# Substitutions in a minibinder against an archaeal nucleoside triphosphate pyrophosphatase

Target sequence: MVGEIVRVLLASASERRFDWLNGRYESIELICKPLLSKEKNIENEVNVEQQSLDICFTKAESAALEWSLRDSEAINSPDLIIVSDTLVEAPGGEIALGKPKDKMEAASMLLRLSGKRHRVWSSTAILTRNNNQYQKLYSKWRYKIWTDYAVVEFDDLSEGNLISLVENNSWVGKAGGYDFAGEAGQYTKIIEGDVVTVLGFSKQAIDEFEAII

Starting binder sequence: MSLLESIKRRVESGSSFSLESGGRRKYRALRDVAFEVVKNDPAAWEQLKREVLETGDFDLFKAFRDLKELLEEQ

Predicted structure:
């Protein structure tokens, strides 16, 4: 068991993704580092599912390029890299809700979600150098990518609940203005799909990850 | 002045005609000049990699991944 520890890089700035993976698997050593290159802008006419996939693929490309250049850090080089992207689709569909810029925008998004169902899309890619079943990406890095969704239902938010969520900054840095694992979680239910998808990973990707570590 | 900036200046000075119309040509020129600078200087190559990573520039990462492959072939 000691000689089979898999070094896994979570290439994400998301505290929720780190919290979900951290300490969950005894067979891995988890490293968490955000990508150095900035995400390319993928604002086009495609649906939210495809947007999450395209953004995640761009992250996979960035990770492969970055870690192809980091060979001077070979003692900390990962065996696997995980990248992910999560988008909140507005009720009625077709539009991704971004991260609110301020409290007014956060309140607007929460009111839009209140008392309704919406989809959360998560795309996740796994990168490896040691599996010919994975598709070639850059240099020795190969990848697979998956997209899953979940359906989340919000309670009807009272004025007091809305004020609390906005003033406690539960929305900061969160697509759709909410954090399922934070204060907003008490007002939400998952109607369809897996909780891991709401927390930031494709369920299918996690199933594959568990099979190969 | 950084090694990367020195290389950029060499490329800009040697390419007095339009670099804007040849975006891919710019990155190929950077790669080729960088190769001549670092091909016999491993310490310079290590420094250049760090400088490129610090830029966060996706296209520059790609160009210098190509440079890494060229260096490995010699």
């Amino acid at each position: 068991m000691v000689g089979e520890i898999v070094r896994v890089l979570l290439a994400s700035a998301s505290e929720r993704r780190f919290d979900w993976l951290n300490g969950r698997y005894e067979s891995i050593e988890l490293i968490c580092k955000p990508l150095l290159s900035k995400e390319k802008n993928i604002e086009n006419e495609v649906n939210v599912e495809q947007q999450s996939l395209d953004i995640c693929f761009t992250k996979a490309e960035s990770a492969a390029l970055e870690w192809s250049l980091r060979d001077s850090e070979a003692i900390n080089s990962p065996d696997l890299i995980i990248v992910s992207d999560t988008l909140v689709e507005a009720p009625g569909g077709e539009i991704a809700l971004g991260k609110p810029k301020d409290k007014m925008e956060a309140a607007s998004m929460l009111l839009r979600l209140s008392g309704k169902r919406h989809r959360v899309w998560s795309s996740t890619a796994i990168l490896t150098r040691n599996n010919n079943q994975y598709q070639k990406l850059y240099s020795k890095w190969r990848y697979k990518i998956w997209t899953d969704y979940a359906v989340v239902e919000f309670d009807d938010l009272s004025e007091g609940n809305l004020i609390s969520l906005v003033e406690n900054n539960s929305w900061v840095g969160k697509a759709g203005g909410y954090d399922f694992a934070g204060e907003a979680g008490q007002y939400t239910k998952i109607i369809e799909g897996d909780v891991v998808t709401v927390l930031g990973f494709s369920k299918q990707a996690i199933d594959e990850f568990e099979a190969i570590i | 002045m950084s090694l990367l900036e020195s290389i950029k200046r060499r490329v800009e000075s040697g390419s007095s005609f339009s670099l804007e119309s040849g975006g891919r040509r710019k990155y190929r020129a950077l790669r080729d000049v960088a190769f001549e600078v670092v091909k016999n200087d491993p310490a310079a190559w290590e420094q250049l990699k760090r400088e490129v990573l610090e830029t966060g520039d996706f296209d520059l990462f790609k160009a210098f991944r190509d440079l890494k492959e060229l260096l490995e072939e010699q």

The target was an archaeal nucleoside triphosphate pyrophosphatase, and the binder was a 74-residue helical miniprotein. The site centred on a helical stretch of the target, where nonpolar Leu65 and Leu69 lay among Glu61, Ser62, Glu66, Ser68 and Arg70. Around them were the target's loop residues Leu36, Ser37, Glu39, Lys40, Ser72 and Ser139, and Tyr138 on a strand. The binder faced this surface with helices 3 and 4.

Each candidate was made from, and compared with, the best design so far, called the incumbent. All structures and binding effects here came from computation, not measurement.

## Candidate 1: F58A

F58A removed a ring on binder helix 4 that lay against target Glu61, Ser62 and Leu65. Set against the starting design, the variant was a weaker predicted binder. It could not be placed reliably on the target, but alanine probably left uncovered the surface that the ring had buried.

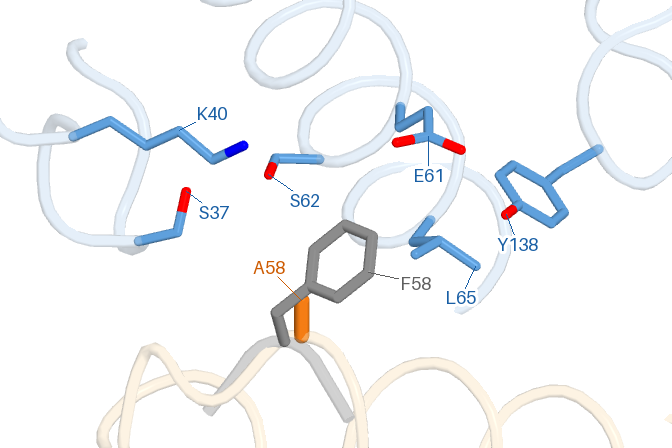
F58A near target Ser37, Lys40, Glu61, Ser62, Leu65 and Tyr138, with the old side chain gray, the new one orange and target residues blue. Throughout, dashed lines are the polar contacts of just the one model drawn; a bond that most other predictions lack is treated as absent in the text.

## Candidate 2: K49L and F61K

K49L replaced a helix 3 lysine that formed a salt bridge with target Asp71, and F61K a helix 4 ring touching target Leu36, Leu65, Glu66 and Leu69. This candidate was expected to bind far less tightly than the incumbent. No dependable complex emerged, and the loss could not be assigned to either substitution.

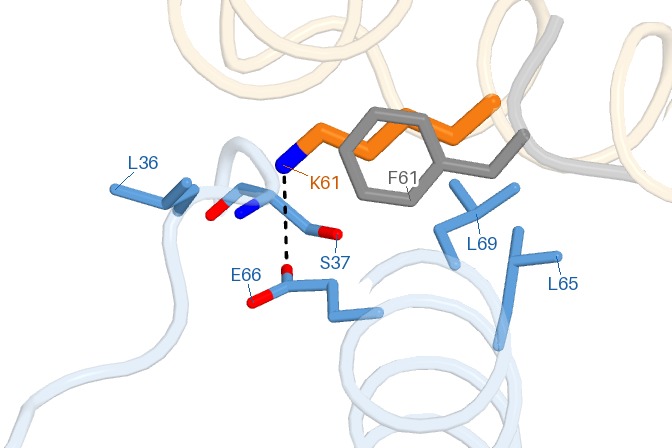
F61K beside target Leu36, Ser37, Leu65, Glu66 and Leu69.

## Candidate 3: L53F and F61M

L53F enlarged a helix 3 leucine nestled among target Leu36, Glu66, Leu69 and Arg70, while F61M replaced the ring sharing much of that patch. Modelled binding dropped sharply. The bound arrangement was uncertain, though the pair may have spoiled a close fit around target Leu36 and Leu69.

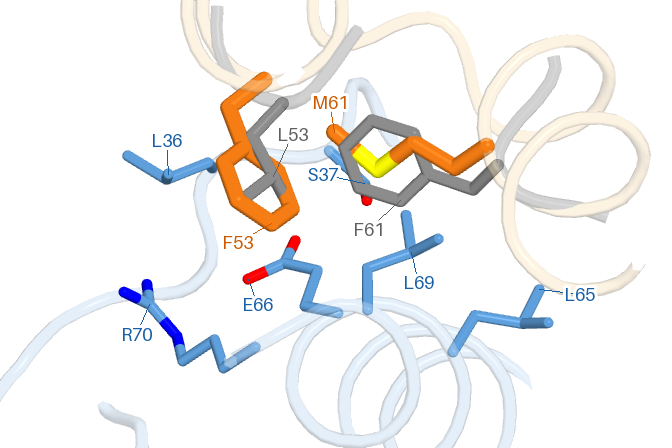
L53F and F61M with target Leu36, Ser37, Leu65, Glu66, Leu69 and Arg70.

## Candidate 4: K49H and F58I

K49H changed the lysine paired with target Asp71, and F58I the ring over target Glu61, Ser62 and Leu65. The result was a large loss of predicted binding relative to the incumbent. Without a trustworthy structure, the lost charge and the lost ring both remained possible causes.

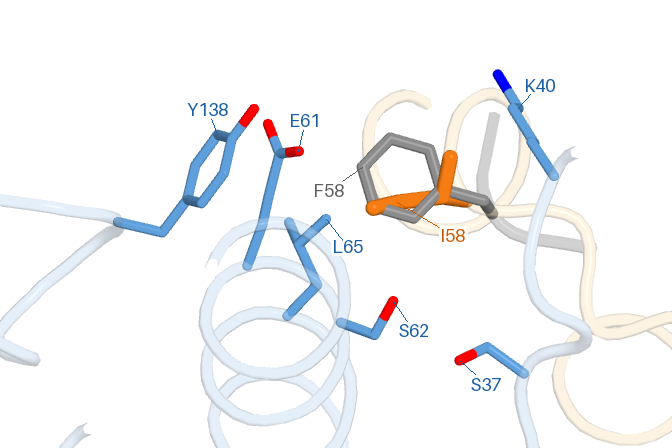
F58I near target Ser37, Lys40, Glu61, Ser62, Leu65 and Tyr138.

## Candidate 5: F64L

F64L altered a helix 4 residue that only grazed target Leu69. The variant was predicted to be a weaker binder than the incumbent. The new leucine packed against target Leu69, and binder Gly56 gained a backbone hydrogen bond with target Lys38. However, binder Phe61 lost target Glu66 and Leu69, and binder Lys62 lost target Leu65. A local gain had apparently cost better packing nearby.

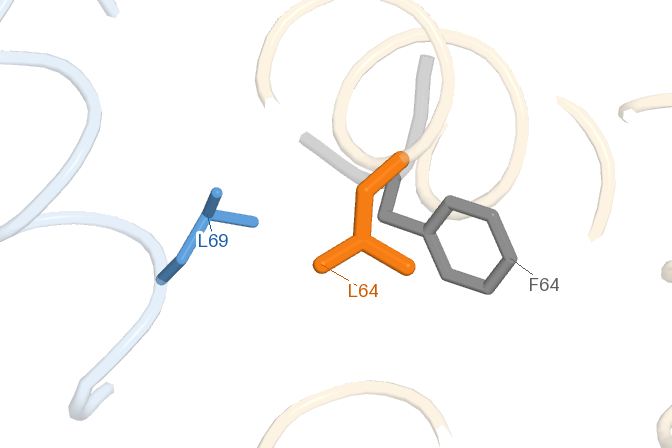
F64L beside target Leu69.

## Candidate 6: R28A

R28A shortened a helix 2 arginine that had no lasting contact with the target. The variant was expected to bind about as tightly as the incumbent, which remained the starting design. Alanine made no contact either, consistent with a position outside the interface.

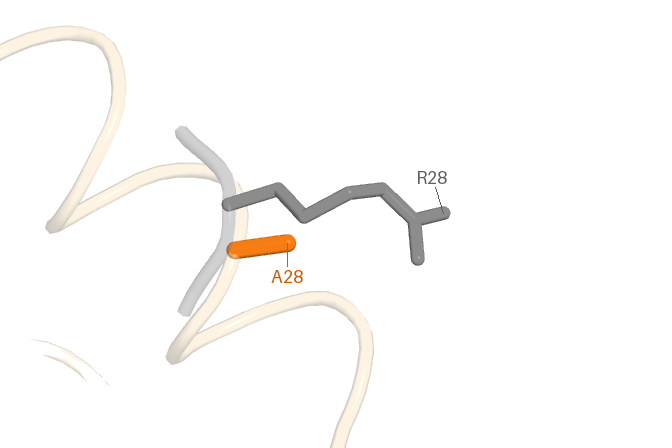
R28A, with no target residue near enough to draw.

## Candidate 7: R65L

R65L replaced a helix 4 arginine resting on target Leu65 and Ser68. Modelled binding rose sharply, and this candidate became the incumbent. The binder's new leucine kept those partners and reached target Tyr138 and Ser139, while binder Lys62 also met target Tyr138. Arginine had formed no salt bridge here, so a nonpolar side chain probably supplied packing without the cost of stripping water from a charge.

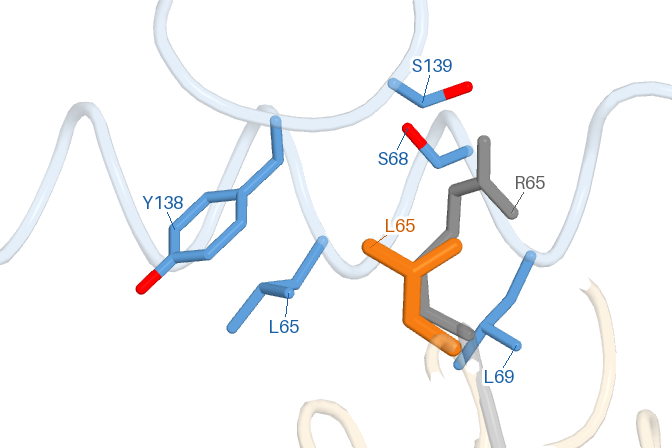
R65L among target Leu65, Ser68, Leu69, Tyr138 and Ser139.

## Candidate 8: E73A

E73A removed a charge near the end of helix 4, where glutamate had no regular partner on the target. The predicted result was parity with the incumbent, and the substitution was not kept. Alanine likewise stayed clear of the target, which probably explained the indifference.

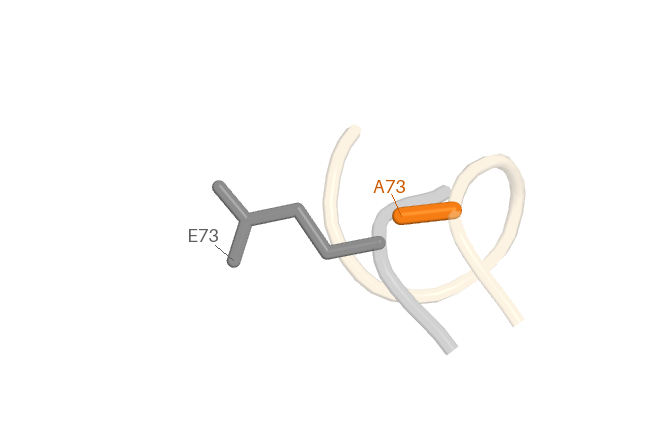
E73A, with no target residue within drawing distance.

## Candidate 9: F58M and F61E

F58M replaced the ring on target Glu61, Ser62 and Leu65, and F61E the ring on target Leu36, Leu65, Glu66 and Leu69. Set against the incumbent, this variant was a weaker predicted binder. Methionine preserved its predecessor's contacts, but glutamate kept only target Leu69, and binder Leu53 lost target Leu36. An acid near target Glu66 was plausibly unfavorable, although neither substitution was tested separately.

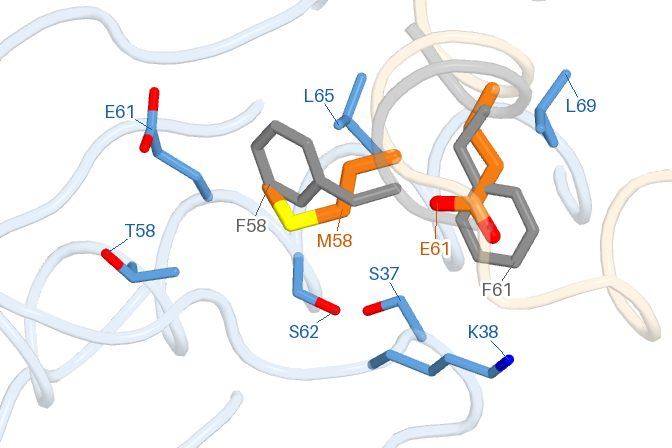
F58M and F61E with target Ser37, Lys38, Thr58, Glu61, Ser62, Leu65 and Leu69.

## Candidate 10: G56Q

G56Q added a side chain in the loop between helices 3 and 4, where glycine brushed target Leu36, Ser37 and Lys38. The variant was expected to bind far less tightly than the incumbent. No reliable placement was found. Glycine permits close approaches and unusual backbone angles, and glutamine may have interfered with either.

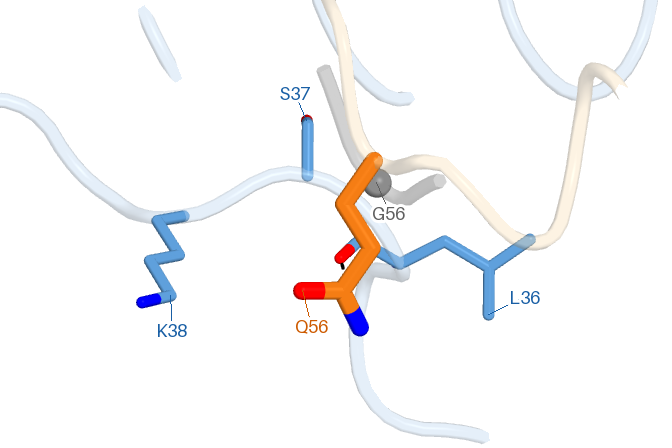
G56Q beside target Leu36, Ser37 and Lys38.

## Candidate 11: F61K

F61K, now on its own, replaced the ring touching target Leu36, Leu65, Glu66 and Leu69. Modelled binding held about steady, and the incumbent stayed. Lysine packed against target Leu65 and Leu69, hydrogen-bonded to Ser37 and formed a salt bridge with Glu66. Binder Gly56 gained a backbone hydrogen bond with target Lys38, while binder Leu53 lost target Leu36.

Polar bonds apparently offset the lost packing. This cast suspicion on K49L in candidate 2, although the incumbent had since changed.

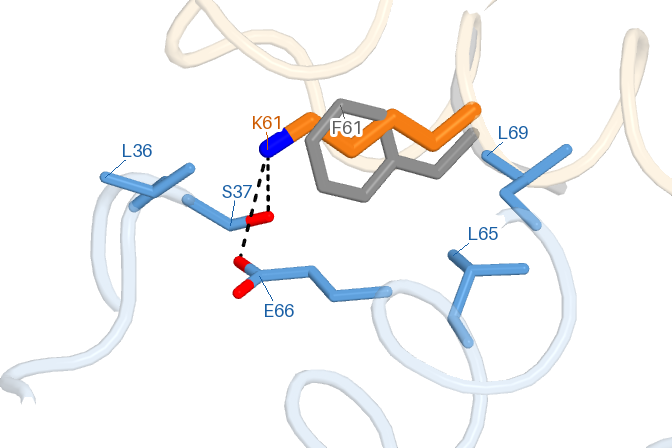
F61K among target Leu36, Ser37, Leu65, Glu66 and Leu69.

## Candidate 12: K49H

K49H changed a helix 3 lysine that, in this incumbent, only skimmed target Leu69. The result was a large loss of predicted binding. Histidine packed against target Leu69 and hydrogen-bonded to its backbone, while binder Leu53 lost target Glu66. The rigid ring may have disturbed the seating of helix 3, but the contacts did not explain so large a loss.

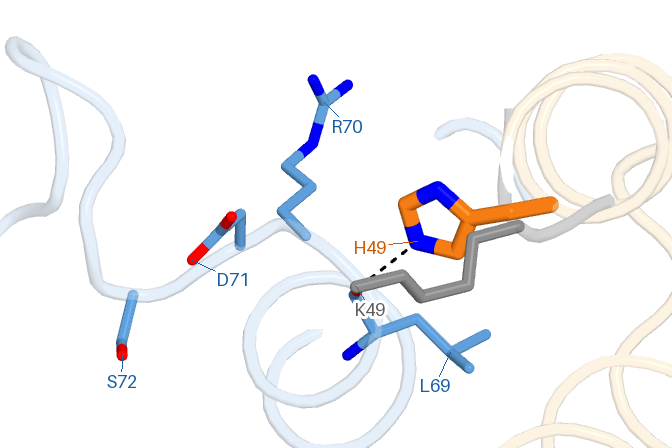
K49H near target Leu69, Arg70, Asp71 and Ser72.

## Candidate 13: F61I

F61I exchanged the ring spanning target Leu36, Leu65, Glu66 and Leu69 for a branched side chain. The variant was a far weaker predicted binder than the incumbent. Isoleucine retained only target Leu65, while binder Trp45, Lys49 and Phe64 settled against target Leu69. Since the longer lysine had been tolerated, reach and shape seemed to matter more here than hydrophobicity alone.

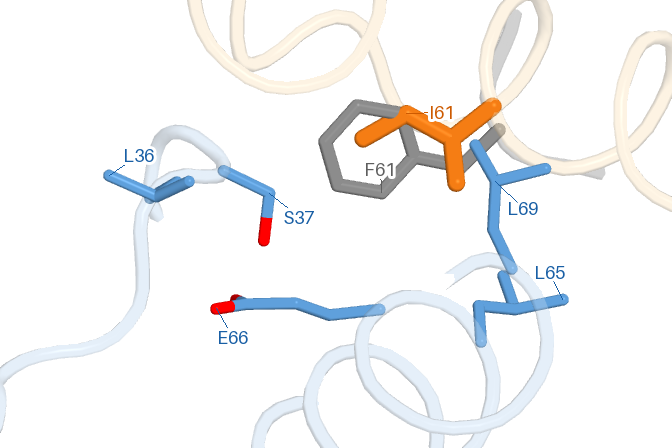
F61I with target Leu36, Ser37, Leu65, Glu66 and Leu69.

## Candidate 14: E46A and K68Q

E46A removed a helix 3 glutamate that had no stable contact, though it had sat near target Asp71 in the starting design. K68Q replaced a helix 4 lysine that formed a salt bridge with that aspartate and a hydrogen bond to the backbone of target Ser68. The candidate was expected to bind more tightly and became the incumbent, with R65L retained.

Alanine made no contact, and glutamine kept the hydrogen bond without the salt bridge. Less repulsion from target Asp71 or cheaper burial of a neutral side chain might have helped, but neither substitution could be credited alone.

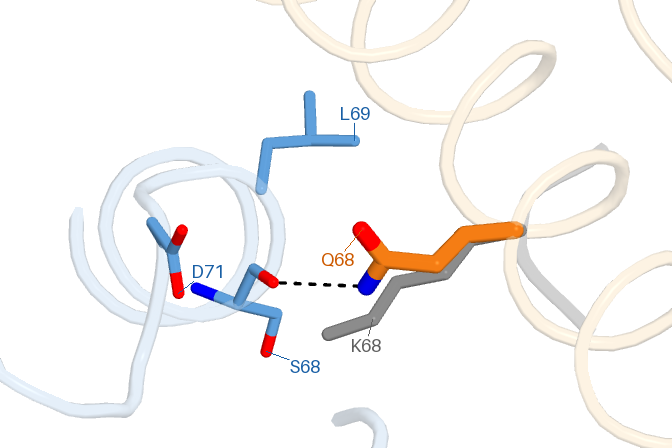
K68Q beside target Ser68, Leu69 and Asp71.

## Candidate 15: V52F and F58T

V52F enlarged a helix 3 valine with no persistent target contact, and F58T replaced the ring now touching target Lys40, Glu61, Ser62 and Leu65. Modelled binding fell steeply. The new phenylalanine reached target Leu69, as did binder Leu65, which lost target Ser139. Threonine hydrogen-bonded to target Lys40 but packed only against Ser62. Reduced coverage at binder position 58 was a plausible cause, though V52F may have contributed.

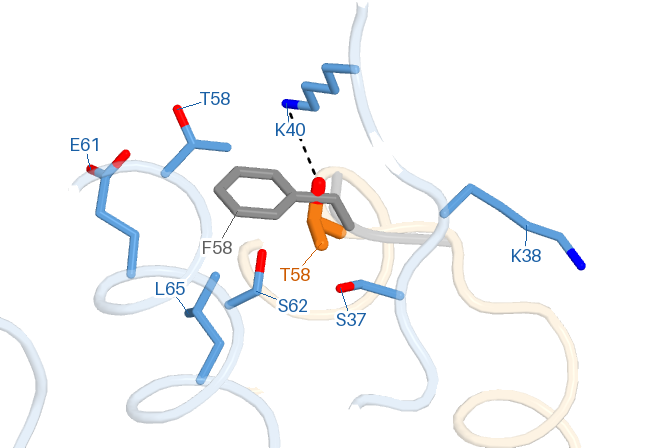
F58T near target Ser37, Lys38, Lys40, Thr58, Glu61, Ser62 and Leu65.

## Candidate 16: L65V

L65V shortened the binder's helix 4 leucine, which by now touched target Ser68, Tyr138 and Ser139. The result was a gain in predicted binding, and this candidate became the incumbent. Valine gave up target Tyr138 and Ser139 and sat against target Leu65, Ser68 and Leu69. The compact side chain probably fitted the target helix and its leucines more snugly.

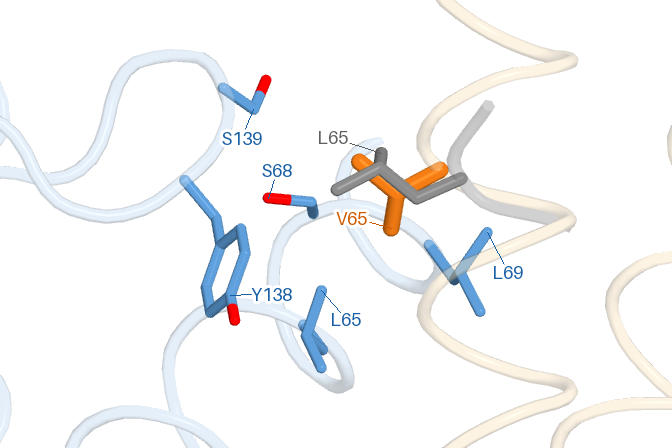
L65V among target Leu65, Ser68, Leu69, Tyr138 and Ser139.

## Candidate 17: F58W

F58W enlarged the ring lying against target Glu39, Lys40, Glu61, Ser62 and Leu65. The variant was predicted to be roughly equivalent to the incumbent as a binder and was not kept. Tryptophan lost target Glu39, added Ser37 and Tyr138, and hydrogen-bonded to Ser62. The patch evidently had room for a larger ring, but phenylalanine may already have supplied most of the useful packing.

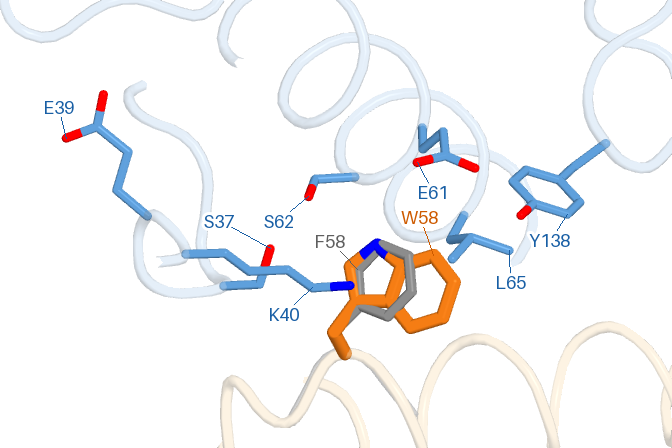
F58W with target Ser37, Glu39, Lys40, Glu61, Ser62, Leu65 and Tyr138.

## The final design: E46A, R65V and K68Q

The best design was candidate 16, which carried E46A, R65V (reached through leucine) and K68Q. Its interface was modelled with confidence, and its predicted binding was far better than that of the starting design.

Final binder sequence: MSLLESIKRRVESGSSFSLESGGRRKYRALRDVAFEVVKNDPAAWAQLKREVLETGDFDLFKAFVDLQELLEEQ

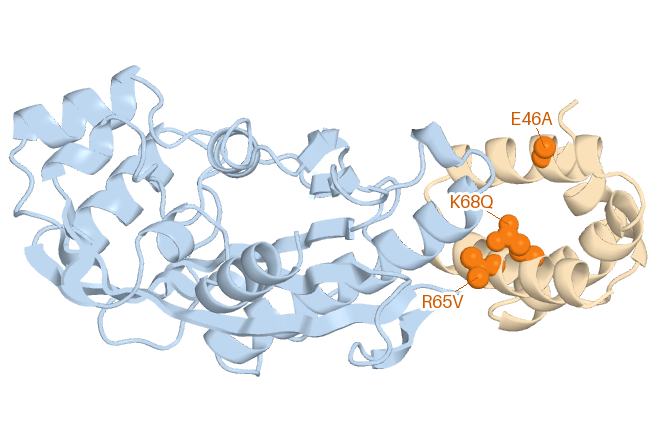
The final complex, with the target pale blue, the binder pale orange and side chains that differ from the start as orange spheres.

## What the predictions favored

The predictions favored nonpolar coverage of target Leu36, Leu65 and Leu69, carried by binder Leu53, Phe58, Phe61 and Val65 and flanked by binder Lys49 and Lys62. Binder position 58 did best with an aromatic ring. Position 61 suited a side chain reaching target Leu65, Glu66 and Leu69 together, either phenylalanine or lysine. Position 65 preferred an aliphatic residue, with valine ahead of leucine and leucine far ahead of arginine. Binder Ala46 and Gln68 were favored as a pair, with the hydrogen bond to the backbone of target Ser68 preserved.

On the binder, the predictions argued against glutamine in place of Gly56, histidine at 49, alanine at 58, isoleucine at 61 and leucine at 64. Removing charges away from the interface brought no clear benefit. New contacts did not guarantee better predicted binding, especially when binder Leu53 or Phe61 lost packing in exchange.